HspQ is a small bacterial heat shock protein, and it serves here as the target for a nanobody (VHH).

Target sequence: MVSTMKTAKFAIGQVVRHRLFPFRGIIFDVDPQFANTDEWYEAIPADVRPRKDQPFYHLLAENAETEYIAYVSEQNLLEDQSGEPVRHPQIKEMFDKKPDGRYAPKRQSRH

The binding site is built largely from strands, which present the acidic Asp29 and Asp31 along with Phe28, His58, Leu60 and the stretch from Glu67 to Tyr71. Loop residues, including Asn36, His88 and Gln90, and the helical Trp40 and Met94 also contribute.

Starting nanobody: QVQLQESGGGLVQAGGSLRLSCTTSGFTSNLRWLSWFRQAPGEEREFVGAIYRTTGLTYYADSVKGRFTISRDNAKNTFYLQMNSLKTEDTAVYYCAAAPGGLGTVSSAEGYDYWGQGTQVTVSS

Predicted structure:
Amino acid sequence: MVSTMKTAKFAIGQVVRHRLFPFRGIIFDVDPQFANTDEWYEAIPADVRPRKDQPFYHLLAENAETEYIAYVSEQNLLEDQSGEPVRHPQIKEMFDKKPDGRYAPKRQSRH
Amino acid sequence: QVQLQESGGGLVQAGGSLRLSCTTSGFTSNLRWLSWFRQAPGEEREFVGAIYRTTGLTYYADSVKGRFTISRDNAKNTFYLQMNSLKTEDTAVYYCAAAPGGLGTVSSAEGYDYWGQGTQVTVSS
């Protein structure tokens, strides 16, 4: 009932980049705290292993070579100020690109 | 203890349709990615498609695009594979899989933590 979670620093549709590794992406979902398995967590390299008690972001991510899905803690993300569009092929299904270059989530479709 | 159970497999004529179901149980609240894979005898496991549980974002293998549709019913903890215009090369054991997130590549089996036992689909000519 009482929320003690930090307010998330980044929002759905925002473009972010990793502070250490050369990838970036668009946020499409947020967990208020780490929600993956202990095995997944223990596999994170020690020098970037984050605290679990912070927001974790689901990204439509890209690097120089490919596109993928990433799951990244708030402490490891920075705002991406490059202005370059993200090329992930699923962006158009989830977002409308606004005239100002921002991304706004679409209404969820049903089958 | 997350558990997945497939159902709906069987024998169907080429050109026909079949719907598979995957029911999830246990501590499923953290599951984000729900996917289907298939494996024919003597072949490697092949990605069919995936859906992101909360938003309905979907991915499909090129070989099934336009013929197969993944949907979910979160209230029933169930997701579906609707297979239309079936071909003999669709014959395989179909597996459902799930993960909380952090897959890397959605089509990679190694990113999925939980697996069903499989259901046989046989498409006759």

Residues are numbered sequentially along each chain, without an antibody numbering scheme. Initially, the nanobody's CDR1 pairs Arg32 with both target aspartates, CDR2 reaches from target Phe28 and Asp29 to Met94, and CDR3 meets target Asn36, Trp40 and Ile69. Each mutant is compared with the baseline, the best design so far. All structures and binding outcomes described here come from computation, not measurement.

## Gly111 to Phe

Gly111, in the binder's CDR3, has no steady contact with the target. With phenylalanine here, the nanobody is predicted to bind more tightly, and this mutant becomes the baseline. The ring rests against target Ile69 and the pose shifts. Binder Arg32 gains a hydrogen bond to target His58, binder Gly102 pairs its backbone with that of target Tyr71, and binder Leu103 meets target Tyr68, while binder Asn30, Thr54 and Leu57 give up contacts. Both the covering of a hydrophobic side chain and the added backbone pairing may contribute.

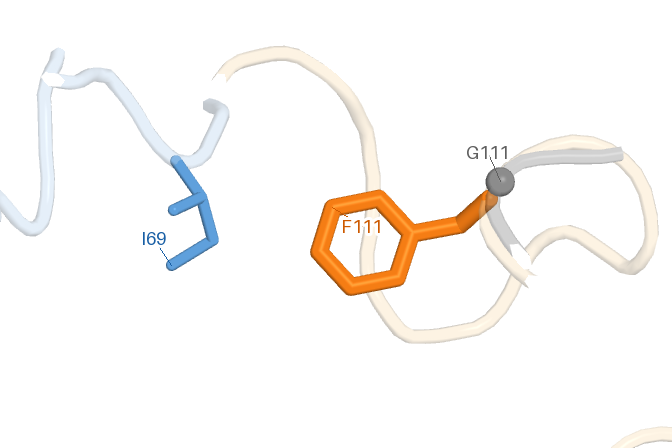
Gly111 to Phe near target Ile69, with the old binder laid onto the new pose, the old residue in gray, the new in orange and the target in blue. Only one of the repeated predictions is pictured each time, with dashes for its possible hydrogen bonds; only those that persist from model to model count as bonds in the text.

## Leu103 to Ser

Binder Leu103, in CDR3, now lies against target Tyr68. Its mutation to serine is predicted to be neutral and is not kept. Serine forms a hydrogen bond to the backbone of target Tyr71, but binder Gly102 loses its bond to that residue, as does binder Arg32 to target His58. These changes plausibly cancel.

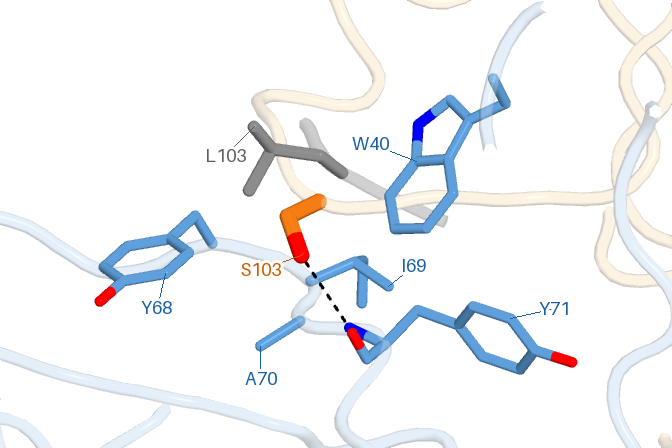
Leu103 to Ser, with target Trp40 and Tyr68 through Tyr71.

## Pro100 to Asn

In the binder's CDR3, Pro100 only grazes target Asn36. Asparagine brings no predicted change, so proline stays. The new amide merely brushes target Asn36 and Thr37, suggesting that neither side chain adds much at this edge of the interface.

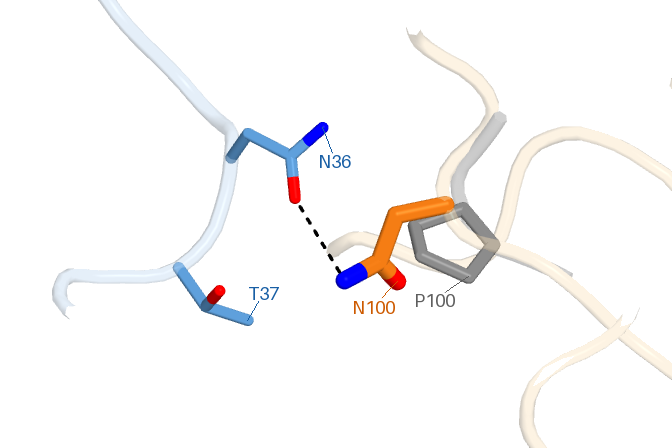
Pro100 to Asn beside target Asn36 and Thr37.

## Tyr59 to Asn

Tyr59, in the binder's CDR2, hydrogen bonds to target Gln90 and leans on both Gln90 and Glu93. The asparagine mutant is predicted to bind about as well, leaving the baseline unchanged. Only the packing against Gln90 survives, so the ring and its hydrogen bond appear dispensable.

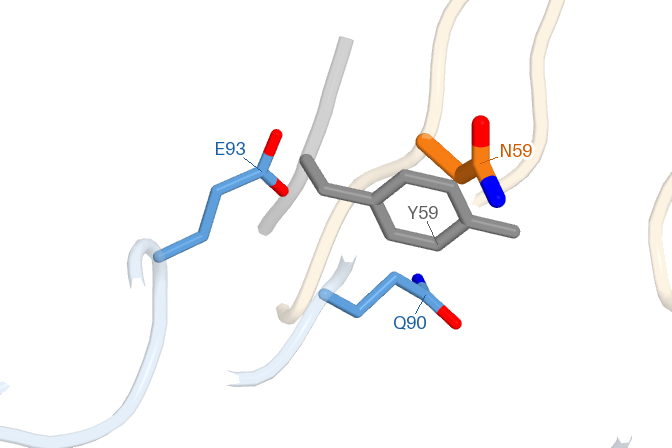
Tyr59 to Asn, with target Gln90 and Glu93.

## Tyr59 to His

Histidine next replaces the same tyrosine, which contacts target Gln90 and Glu93. The predicted effect is neutral, and tyrosine is retained. Histidine touches both residues and directs a hydrogen bond to Glu93. This polar, flexible pair seems able to accommodate several partners.

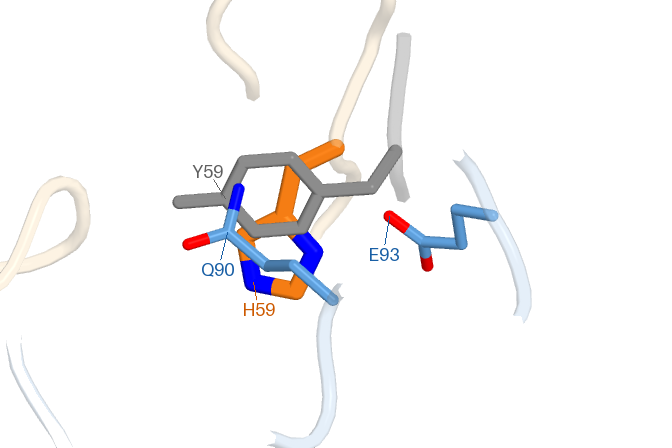
Tyr59 to His, with target Gln90 and Glu93.

## Gly104 to Lys

Binder Gly104 links CDR3 to target Ile69 through a hydrogen bond between their backbones. Mutation to lysine causes a large predicted loss and is discarded. No reliable pose emerges, so contacts cannot show the cause. Glycine permits close approach and unusual backbone angles, and pairing with the target strand may require either.

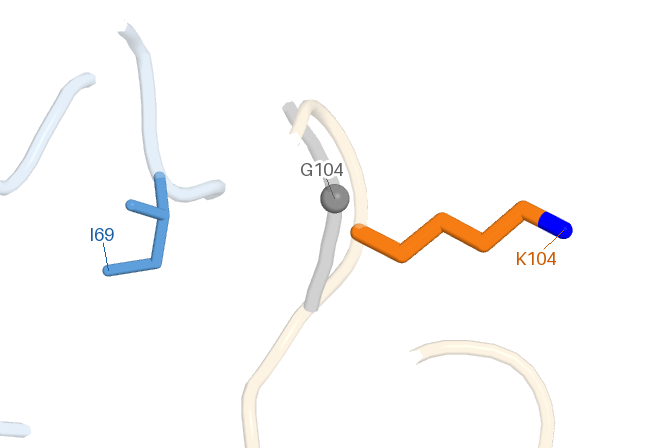
Gly104 to Lys near target Ile69.

## Tyr52 to His

Tyr52, in the binder's CDR2, sits against target Phe28 and Asp29 and hydrogen bonds to the latter. The histidine mutant is predicted to bind far more weakly, and the baseline stands. The nanobody can no longer be placed with confidence. A smaller, more polar ring is probably a poor partner for Phe28.

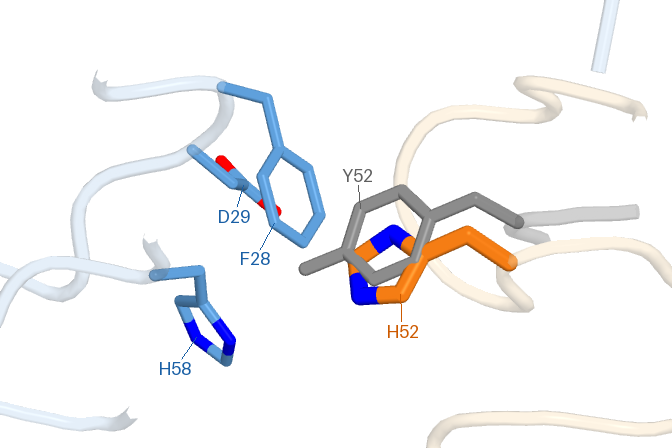
Tyr52 to His among target Phe28, Asp29 and His58.

## Gly104 to Asp

Aspartate takes the place of binder Gly104, the backbone partner of target Ile69. The mutation is predicted to be strongly deleterious, and glycine stays. Again the pose is uncertain. Since opposite charges fare alike, the likelier difficulty is the presence of a side chain.

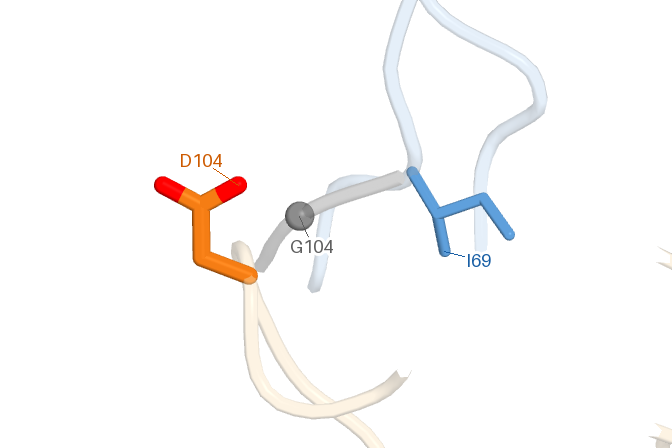
Gly104 to Asp near target Ile69.

## Tyr52 to Phe

This mutation removes the hydroxyl from binder Tyr52, which bonds to target Asp29 and contacts target Phe28. Predicted binding is essentially unchanged, and the mutant is not adopted. Phenylalanine fits against target Phe28, Asp29 and His58. Nearby, binder Thr54 regains a hydrogen bond to Asp29, while binder Thr55 and Leu57 pick up contacts with Asp29 and Phe28, respectively. The six-membered ring seems to matter more than the hydroxyl, although these neighbors may be compensating.

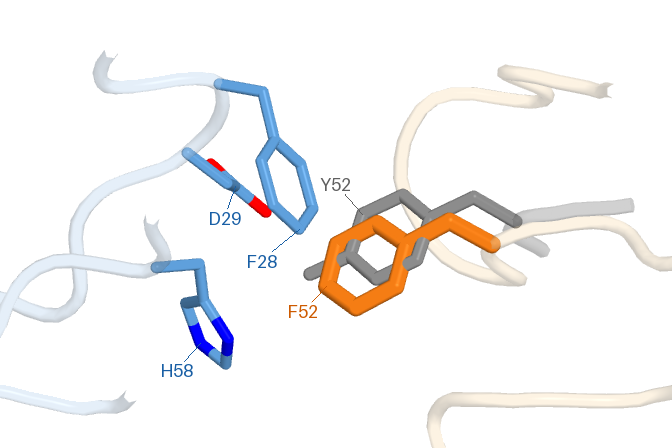
Tyr52 to Phe among target Phe28, Asp29 and His58.

## Thr55 to Val

Binder Thr55, in CDR2, makes a backbone hydrogen bond to target Gln108. Valine, which swaps the hydroxyl for a methyl group, yields a predicted gain and joins Phe111 in the baseline. It touches target Phe28, Asp29 and Pro105 only lightly, but binder Tyr52 now reaches target His58 and binder Thr54 bonds to Asp29. A compact nonpolar residue may help by settling the surrounding loop.

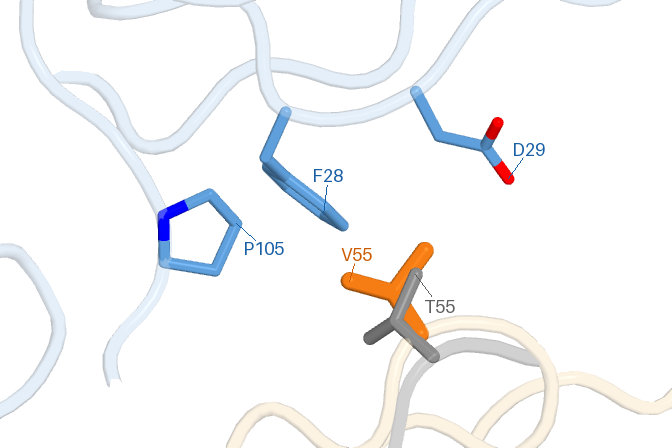
Thr55 to Val, with target Phe28, Asp29 and Pro105.

## Thr54 to Asp

The adjacent binder residue, Thr54, hydrogen bonds to target Asp29. Replacing it with aspartate gives a predicted loss, so threonine remains. The aspartate finds no lasting contact, and the hydrogen bond from binder Arg32 to target His58 disappears. A carboxylate cannot donate the bond that threonine does, and Asp29 probably repels it.

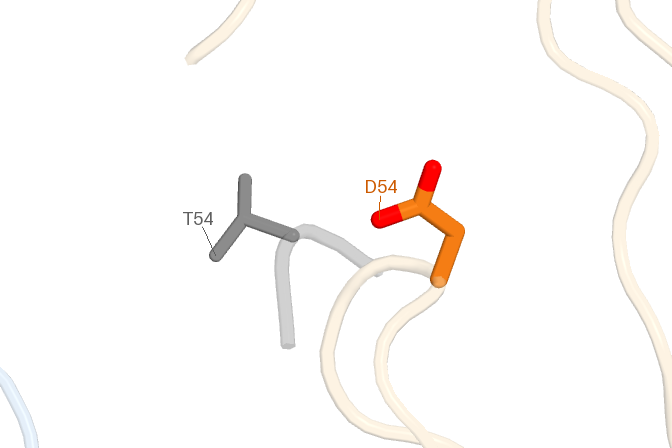
Thr54 to Asp, with the old binder laid onto the new pose and no target residue close enough to draw.

## Val55 to Tyr

Binder Val55 skims target Phe28, Asp29 and Pro105. With tyrosine in its place, the nanobody is predicted to bind more weakly, and valine is kept. The ring makes only glancing contact with target Ile12, Phe28 and Gln108 through Arg110, while binder Tyr52 loses its packing against target His58. The extra bulk appears to disturb the loop without finding a snug fit of its own.

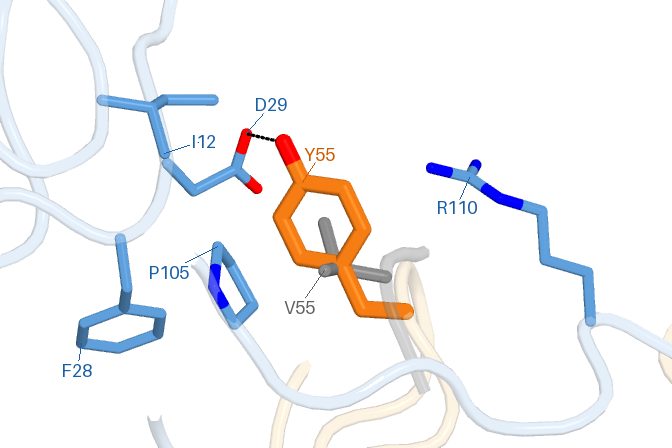
Val55 to Tyr, with target Ile12, Phe28, Asp29, Pro105 and Arg110.

## Tyr52 to Lys

In the current baseline, binder Tyr52 contacts target Phe28, Asp29 and His58 and hydrogen bonds to the latter two. A large predicted loss follows its mutation to lysine, which is dropped. There is no dependable pose to inspect. Although a positive charge could complement Asp29, a flexible chain apparently cannot replace the flat aromatic surface.

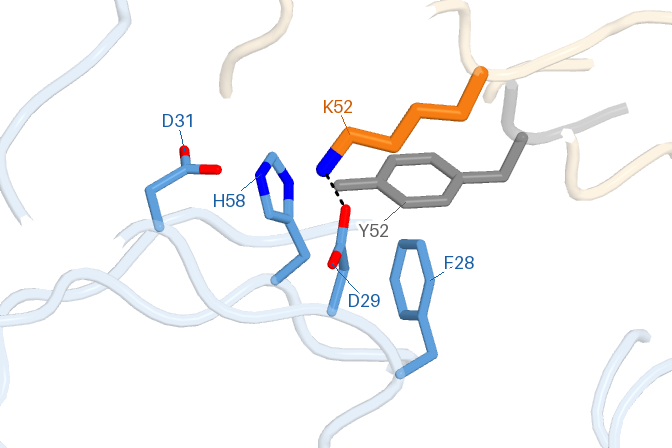
Tyr52 to Lys among target Phe28, Asp29, Asp31 and His58.

## Ile51 to Tyr

Binder Ile51 belongs to CDR2 but makes no consistent target contact. Tyrosine is predicted to be neutral here and is not carried forward. It makes no steady contact either, so this position probably contributes little directly.

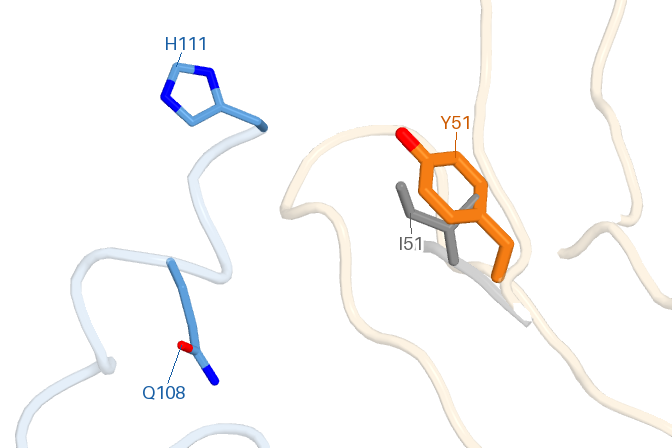
Ile51 to Tyr, with target Gln108 and His111.

## Tyr52 to Pro

Proline replaces binder Tyr52 at its contact with target Phe28, Asp29 and His58. This mutant is predicted to bind much more weakly and is set aside. No convincing pose is found. Besides removing the aromatic ring, proline restricts the backbone and may distort CDR2.

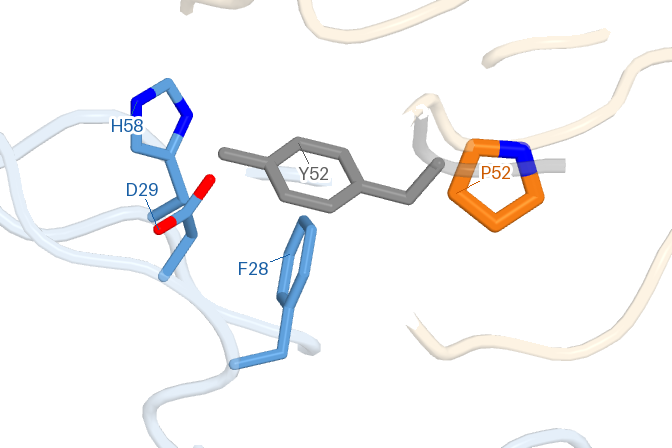
Tyr52 to Pro among target Phe28, Asp29 and His58.

## Gly104 to Glu

Binder Gly104, still paired with the backbone of target Ile69, is mutated to glutamate. The predicted loss is large, and the baseline holds. In a shifted pose, glutamate scarcely reaches Ile69 and the backbone bond is gone. Binder Gly102, Leu103 and Trp33 lose their respective contacts with target Tyr71, Tyr68 and Phe28. New contacts from binder Asn30 and Tyr59 to target Ala35 and Ile69 do not make up the difference. This supports the inference that a side chain here disrupts pairing along the strand.

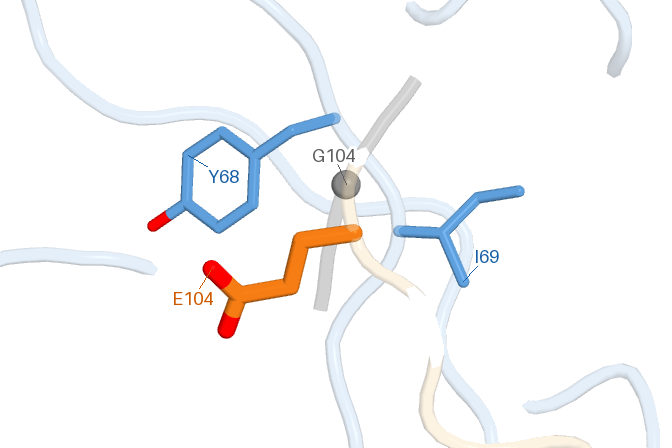
Gly104 to Glu beside target Tyr68 and Ile69.

## Leu103 to Val

Binder Leu103, which rests on target Tyr68, is shortened to valine. The mutation is predicted to be deleterious, so leucine stays. Valine still contacts Tyr68, but the backbone bond between binder Gly102 and target Tyr71 is lost. Serine also loses this bond yet supplies its own to Tyr71, which valine's side chain cannot do; this may explain their different outcomes.

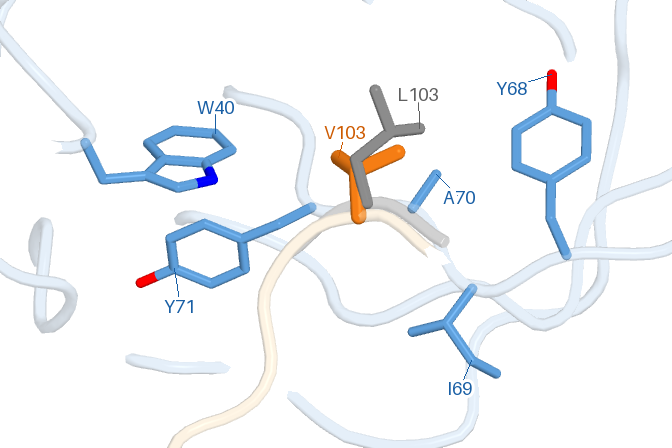
Leu103 to Val, with target Trp40 and Tyr68 through Tyr71.

## Leu57 to Lys

Leu57, in the binder's CDR2, nestles against target Phe28 and Met94. Lysine produces a large predicted loss and is rejected. It contacts target Met94 and Gln108 and bonds to the backbone of target Lys106, but leaves Phe28, and binder Tyr52 no longer packs against target His58. The new hydrogen bond seems poor compensation for bringing a charge to a hydrophobic patch.

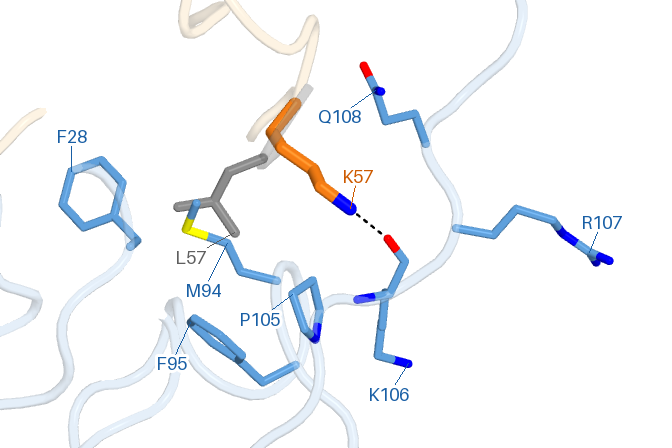
Leu57 to Lys, with target residues including Phe28, Met94, Lys106 and Gln108.

## Tyr112 to Trp

Binder Tyr112, next to Phe111 in CDR3, has no stable contact with the target. Tryptophan is predicted to be beneficial and enters the baseline. It too lacks a steady contact, so the interface contacts do not explain the result. The larger ring might support the conformation of CDR3 from within the nanobody.

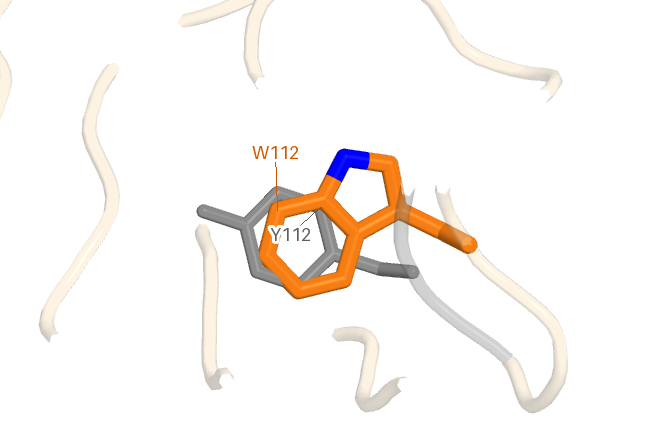
Tyr112 to Trp, with no target residue close enough to draw.

## The resulting design

The best design combines Thr55 to Val, Gly111 to Phe and Tyr112 to Trp. It is predicted to bind far more tightly than the starting nanobody, and its interface is modelled with confidence.

Final sequence: QVQLQESGGGLVQAGGSLRLSCTTSGFTSNLRWLSWFRQAPGEEREFVGAIYRTVGLTYYADSVKGRFTISRDNAKNTFYLQMNSLKTEDTAVYYCAAAPGGLGTVSSAEFWDYWGQGTQVTVSS

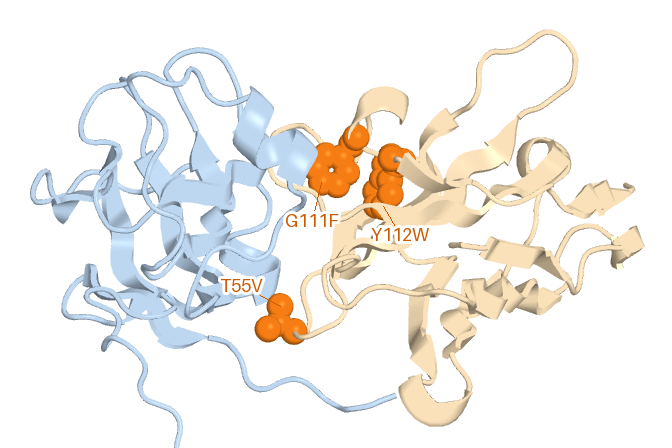
The whole final complex, with the target in pale blue, the binder in pale orange and the side chains that differ from the start as orange spheres.

## What HspQ favors in a binder

The predictions favor two anchoring regions. In the first, CDR3 follows a target strand, with binder Gly102 and Gly104 bonding to the backbones of target Tyr71 and Ile69. Glycine is strongly preferred at 104, although only charged alternatives are tested. Hydrophobic side chains accompany this pairing: binder Trp33 and Phe111 cover Ile69, and binder Leu103 meets target Tyr68. Serine is tolerated at 103, whereas valine is disfavored.

The second region centers on target Phe28 and Asp29. Here the predictions favor tyrosine or phenylalanine at binder position 52, a hydrogen bond donor such as threonine at 54, and the nonpolar valine and leucine at 55 and 57, both of which contact target Met94 in the final complex. Binder Arg32 forms salt bridges with target Asp29 and Asp31, though no mutant tests its importance. Binder positions 51, 59 and 100 accept the substitutions tried, and tryptophan is preferred at 112 despite making no steady contact.

The binder changes to avoid, on these predictions, are a charged side chain at 104, loss of the six-membered ring at 52, an acid at 54, a bulky ring at 55 and a charge in place of the hydrophobic Leu57.